Comparing nanobody variants against a DinB-like domain-containing protein

The surface this nanobody covers on its target, a DinB-like domain-containing protein, is made of several helices and the loops beside them. It mixes aromatic and aliphatic side chains with histidines and charged residues, and all three CDRs of the binder reach it.

Target sequence: MEKKAMLKEMEETMTGWTEVLSSFNQEQLNMVPFEGSWTAGQIAKHLIMANFGFLEVLNGTEGETDRPADQKVARIKSDFLDFTTKMQSPDFILPKAIDYDKGILVSNIEELRGKLTEVILSSDLTKTCLAFEMPVYGYFTRWEAIYFVIYHSQRHLNQLKNIAKN

Starting binder sequence: EVQLVESGGGLVQPGRSLTLSCAASGFTSVDDVMGWYRQAPGKQRELVAAILLPSTDYIDSVRGRFTISRDNAKNSIYLQMNSLRPEDTALYYCARIPINFGINRARVYWGQGTQVTVSS

Structure prediction before any mutation:
Amino acid sequence: MEKKAMLKEMEETMTGWTEVLSSFNQEQLNMVPFEGSWTAGQIAKHLIMANFGFLEVLNGTEGETDRPADQKVARIKSDFLDFTTKMQSPDFILPKAIDYDKGILVSNIEELRGKLTEVILSSDLTKTCLAFEMPVYGYFTRWEAIYFVIYHSQRHLNQLKNIAKN
Amino acid sequence: EVQLVESGGGLVQPGRSLTLSCAASGFTSVDDVMGWYRQAPGKQRELVAAILLPSTDYIDSVRGRFTISRDNAKNSIYLQMNSLRPEDTALYYCARIPINFGINRARVYWGQGTQVTVSS
């Protein structure tokens, strides 16, 4: 079990997020960069909401694991880090009536990083998180749920970087 | 707000096929789980098939007979139902499950449902 490698990857991912997000000014953060795209603020808000939800599961009811604790990690990685999957323009309406504030978003990501660090260092990552069964994947161990957070965050970081280049 | 509209239900004979469609509108994420649930009279609503990115999963009673697919250009998912049986009779719902795990925030967004009746 390689907590050091996991922690390093999580730290690099969240640092990458705050660095790229900080490169936007307030106008750019809330501007639709091209037709059919989310704004950088919407992407950041989506990530923040999803990852705080994972923290609730990580800190929730646990059970014993009857399989390798990392069994699902490779599938999760493959599913989320295949950046060749084309994103067609989805139908969307702005989910919030307000502009997002960069300082608040960055602060939320820094808070998330700290809370994830605490879970990684203080918890038995081999236990199964019983609070939520993810469709398609089933129940995760803490190990798998943390890598789900990491790879999901890396997918959206790639999306954010693409917006920043425009 | 997310809206989900199902279509394609109907009355069919056992052994025949149907294709259900679900068009999504409003704010969606392509990395959310989309799926099909069904509810037979007097029964609890149960997951039938789910899709996240390229990965899919099915309940055992439909595995090999049903196929879920996604068309990102149309913001739609489909359920191809082959070799239909009377026990597949149910109201079928399209569902969107946001990728956040929040125990009290894991809200499933539902369509109105489309009836599938398999009768000999």

The structures here are computed, as are all the effects on binding, and none of it has been checked at the bench. Numbering runs sequentially along each chain and follows no antibody scheme. Each mutant is built on and compared with the template, meaning the best design so far, which at first is the starting binder.

The first mutant combines D32S in CDR1 with S55R in CDR2, and the predicted verdict on binding is much worse. In the template, binder Asp32 has no consistent contact with the target, while Ser55 hydrogen bonds to target Arg75 and Asp79. The mutant has no reliable bound structure, so there are no new contacts to read. A long, positive arginine beside target Arg75 could cause both crowding and repulsion, although D32S may contribute too. The template stays as it is.

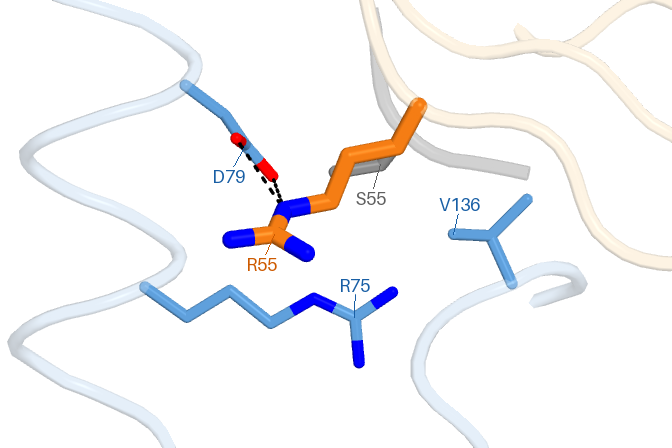
Binder S55R near target Arg75, Asp79 and Val136, with the old side chain in gray, the new one in orange and target residues in blue. Throughout, dashed lines are the polar contacts of just the one model drawn; the text goes by what most predictions agree on, which may be fewer bonds.

Next is P54K in CDR2, which appears in the model to enhance binding. The binder's proline simply rests against target Asp79. Lysine keeps that contact, hydrogen bonds to target Ser78 and forms a salt bridge with Asp82. This is a lone replacement, so the gain belongs to it, probably because a flexible, positive side chain can reach an acidic patch that proline cannot use. Lys54 goes into the template.

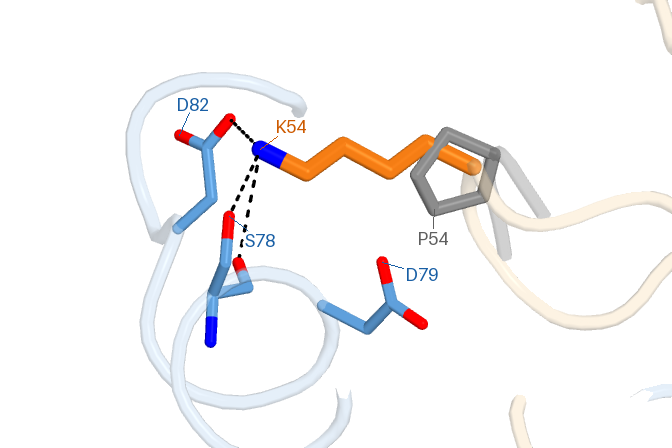
Binder P54K with target Ser78, Asp79 and Asp82.

Applied to this template, F101Y and N104M in CDR3 are predicted to be roughly neutral for binding. Binder Phe101 lies among target Phe54, Val57, Phe132, Met134 and Phe148, with a backbone hydrogen bond to Phe54. Tyr101 holds no stable contact, and Met104 only grazes target Glu56, where the asparagine had no regular partner. Meanwhile binder Ile103 settles against target Gly53 and Phe54, and binder Ile99 against target Phe80, which may make up for the loss. Neither replacement is carried forward from this mutant.

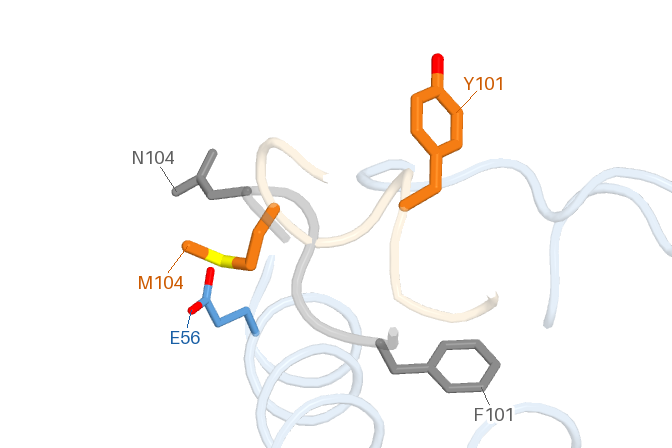
Binder F101Y and N104M with target Glu56, the old binder overlaid on the new pose.

For L52A with S55T, both in CDR2, the computed verdict is a large loss of binding. Binder Leu52 normally sits against target Val136 and Tyr137, and Ser55 bonds to target Arg75 and Asp79, but this mutant cannot be placed on the target with confidence. Alanine removes most of the leucine's hydrophobic surface, while threonine keeps a hydroxyl and adds a methyl group that may not fit. Either could be responsible, and both are dropped.

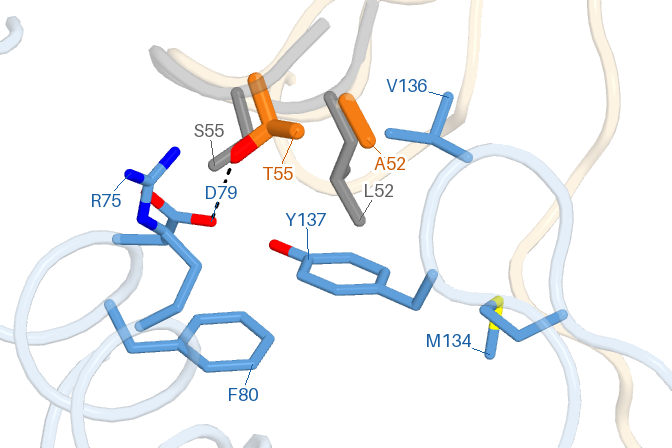
Binder L52A and S55T with target Arg75, Asp79, Val136 and Tyr137.

Modeled on its own, V30D in CDR1 appears to leave binding about where it was. Aspartate keeps the valine's contact with target Met87 and adds a salt bridge to target Arg155. A charged group has to shed water to enter an interface, and that cost may cancel what the ion pair offers. The template keeps Val30.

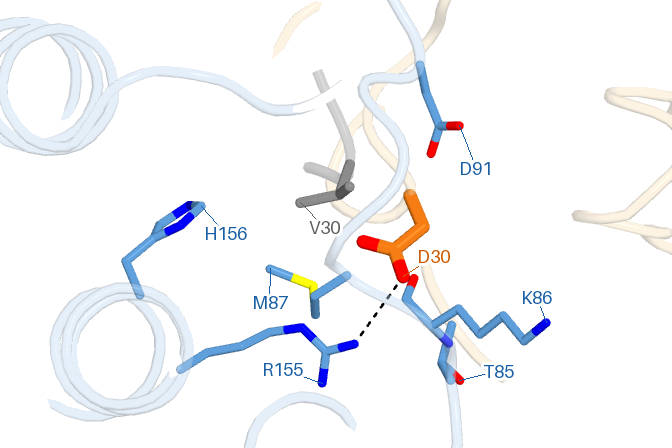
Binder V30D with nearby target residues, including Met87, Arg155 and His156.

Together, F101Y and A106I in CDR3 are predicted to benefit binding. Binder residue 101 leaves the hydrophobic cluster around target Phe54 and, as tyrosine, lies against target His46, Met49 and Ala50, with a hydrogen bond to His46. Binder Ile106 reaches target Phe132, where alanine made no lasting contact. Tyrosine suits a site that offers both packing and a polar partner, but it found no such site when paired with N104M, so its placement seems to depend on the rest of the loop. The credit goes to the pair, and both enter the template.

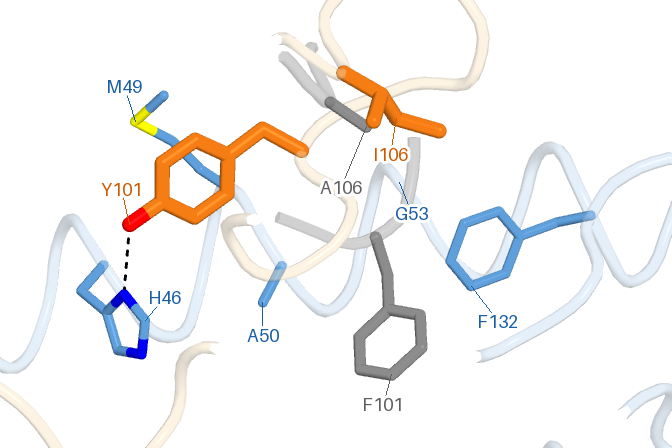
Binder F101Y and A106I with target His46, Met49, Ala50 and Phe132, the old binder overlaid on the new pose.

For P98V with N104M, also in CDR3, the predicted verdict is improved binding. Neither Pro98 nor Asn104 of the binder engages the target consistently. Val98 now meets target Phe92 and Ile93, and Met104 lies across target Gly53, Phe54, Val57 and Phe132, part of the patch that binder Phe101 once covered.

The pose shifts as well. Binder Ile99 and Ile106 gain contact with target Pro135, and binder Tyr101 with target Phe54, while binder Leu52, Lys54 and Ile99 lose their packing against target Phe80, Ser78 and Phe148, respectively. Covering hydrophobic surface with previously idle positions plausibly outweighs those losses, though the two replacements cannot be separated. Both are carried forward.

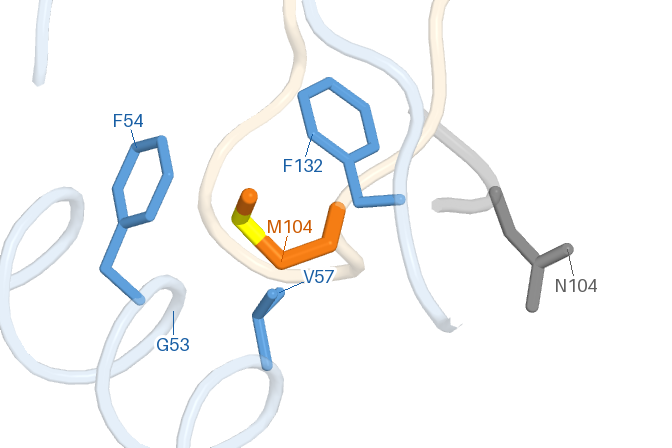
Binder N104M with target Gly53, Phe54, Val57 and Phe132, the old binder overlaid on the new pose.

The next model carries Y101N and M104L in CDR3, and they appear to impair binding. Binder Asn101 hydrogen bonds to target His46 and touches Met49 and Ala50, but lacks the tyrosine's contact with target Phe54. Leu104 meets the same target residues as methionine. Elsewhere, binder Lys54 and framework Asn72 gain packing against target Ser78 and Met87, respectively. Losing the aromatic ring is a reasonable explanation, though a branched leucine might also fit less well. The template is unchanged.

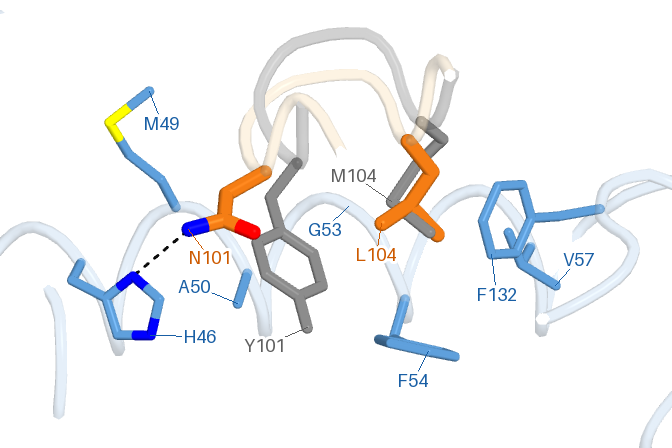
Binder Y101N and M104L with target His46, Met49, Ala50, Phe54, Val57 and Phe132.

Applied to the same template, V33Y in CDR1 and I51L in CDR2 are predicted to be detrimental. Binder Tyr33 keeps the valine's contact with target Pro135 and extends to Val136, which binder residue 51 only brushes in either form. However, binder Leu52 trades target Val136 for Phe80, and binder Met104 loses target Phe54. The larger ring may be displacing its neighbors, and neither replacement is kept.

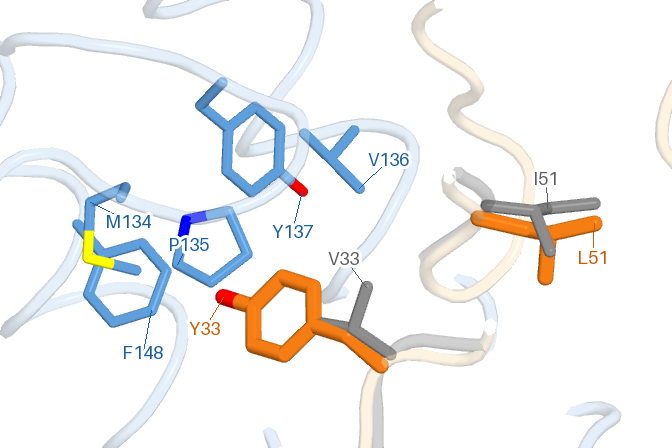
Binder V33Y and I51L with target Met134, Pro135, Val136 and Tyr137.

With S55K in CDR2 and I97L in CDR3, the computed verdict is far weaker binding. Binder Lys55 lies against target Arg75, Val136 and Tyr137, but gives up the serine's hydrogen bonds and puts its positive charge close to that of Arg75. Binder residue 97 loses a marginal contact with target Pro135. Lost bonds and repulsion at position 55 look like the main cause, although this mutant does not isolate them. Both are set aside.

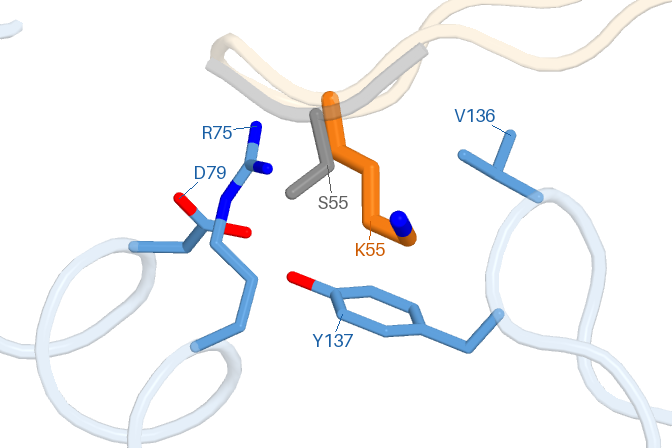
Binder S55K with target Arg75, Asp79, Val136 and Tyr137.

Modeling R96F in CDR3 suggests that binding is essentially unaffected. The binder's arginine only skims target Pro90 and Phe92, whereas phenylalanine rests against Pro90. Binder Asp32 also picks up target Gln88, including a hydrogen bond to its backbone, and binder Leu52 reaches target Phe80. The contacts do not explain why these additions bring no gain. Arg96 stays.

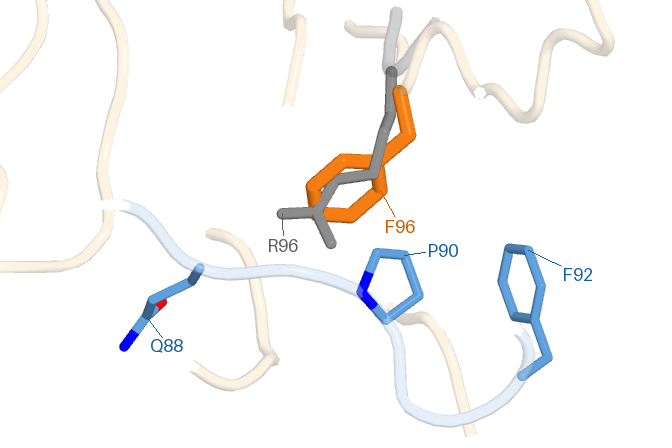
Binder R96F with target Gln88, Pro90 and Phe92.

Introducing L52N in CDR2 with R105I in CDR3 is expected to be severely detrimental to binding. In the template, binder Leu52 covers target Val136 and Tyr137, while binder Arg105 hardly reaches target Phe132. No dependable pose emerges for the mutant. Asparagine is close to leucine in size but polar, so a poor match to that hydrophobic surface is plausible and agrees with the L52A mutant. R105I could also matter, and neither is adopted.

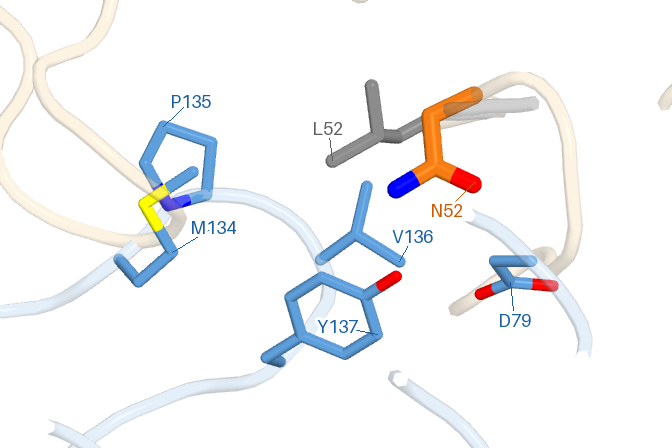
Binder L52N with target Asp79, Pro135, Val136 and Tyr137, the mutant overlaid on the template's pose.

For F27S in CDR1 with S55I in CDR2, the predicted verdict is much poorer binding. Binder residue 27 moves from target Gln88 to Ser89 and Pro90, hydrogen bonding to the Ser89 backbone. Binder Ile55 touches target Arg75, Asp79, Val136 and Tyr137, but its side chain cannot hydrogen bond. Covering charged groups without giving them a polar partner is probably costly, and removing the ring at position 27 may add to the damage. The template keeps Phe27 and Ser55.

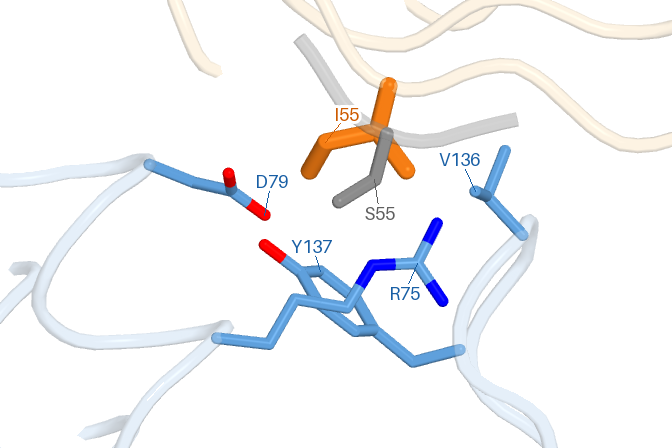
Binder S55I with target Arg75, Asp79, Val136 and Tyr137.

Modeled together, V33Y in CDR1 and M104T in CDR3 appear to impair binding greatly. Binder Tyr33 again spans target Pro135 and Val136, now with a hydrogen bond to the Pro135 backbone, and binder Leu52 gains target Phe80. The shorter Thr104 keeps target Gly53, Val57 and Phe132 but loses Phe54. Both Tyr33 mutants therefore lose the contact between binder residue 104 and target Phe54, and the steeper drop here may reflect a small, polar residue on a hydrophobic patch. Neither replacement is retained.

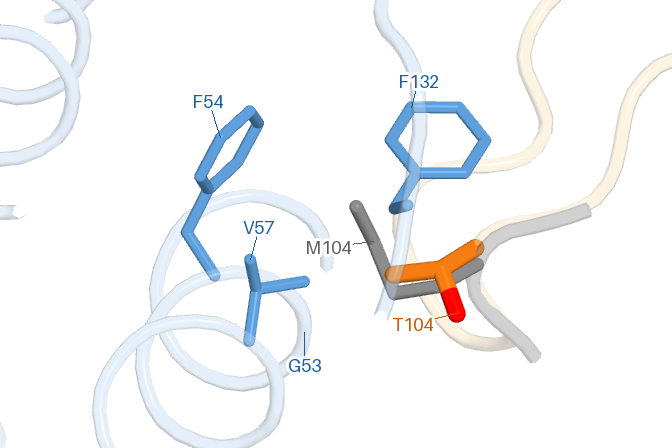
Binder M104T with target Gly53, Phe54, Val57 and Phe132.

Applied to the template, T28N in CDR1 and R96W in CDR3 are predicted to be about neutral. Binder Thr28 shares a backbone hydrogen bond with target Gln88, whereas Asn28 has only glancing contact with target Gly36, Trp38, Met87 and Ser89. Trp96 is as peripheral as the arginine, just brushing target Ile93, and binder Leu52 again gains target Phe80. These positions seem fairly tolerant, and the template stands.

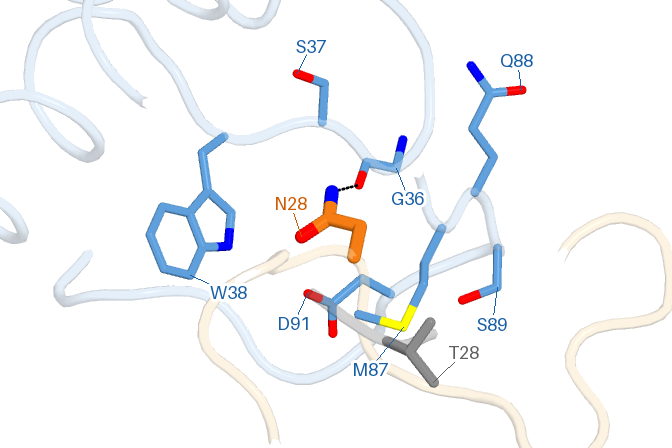
Binder T28N with target Gly36, Trp38, Met87, Gln88 and Ser89.

The best design overall carries P54K, P98V, F101Y, N104M and A106I. It is predicted to bind far better than the starting binder, and its interface is modeled with confidence.

Final binder sequence: EVQLVESGGGLVQPGRSLTLSCAASGFTSVDDVMGWYRQAPGKQRELVAAILLKSTDYIDSVRGRFTISRDNAKNSIYLQMNSLRPEDTALYYCARIVINYGIMRIRVYWGQGTQVTVSS

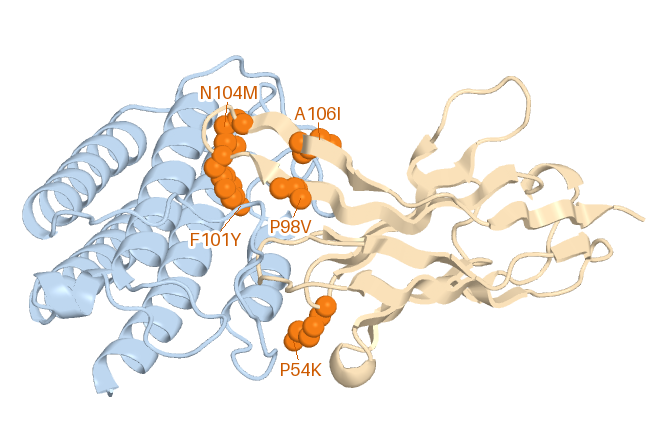
The whole final complex, with the target in pale blue, the binder in pale orange and the side chains that differ from the start as orange spheres.

For this target, the predictions favor a CDR2 with a small hydrogen-bonding serine at position 55 facing target Arg75 and Asp79, a positive lysine at 54 reaching target Asp82, and a hydrophobic leucine at 52 over target Val136 and Tyr137. Every mutant that changes binder Ser55 or Leu52 is predicted to bind far worse, although each carries a second replacement. In CDR1, the models favor a compact valine at 33 against target Pro135. Binder Asp31 hydrogen bonds to target His46 and His152, but is never varied.

In CDR3, the predictions favor broad hydrophobic coverage, with the evidence coming from paired replacements. That means Val98 against target Phe92 and Ile93, an aromatic Tyr101 by target His46, Ala50 and Phe54, a long Met104 over target Phe54 and Val57, and Ile106 against target Phe132 and Pro135. They argue against bulk or positive charge at binder position 55, small or polar residues at 52 and 104, and a large ring at 33. Extra contacts from positions 30 and 96 bring no clear predicted benefit, so a new contact should be weighed against what it buries or displaces.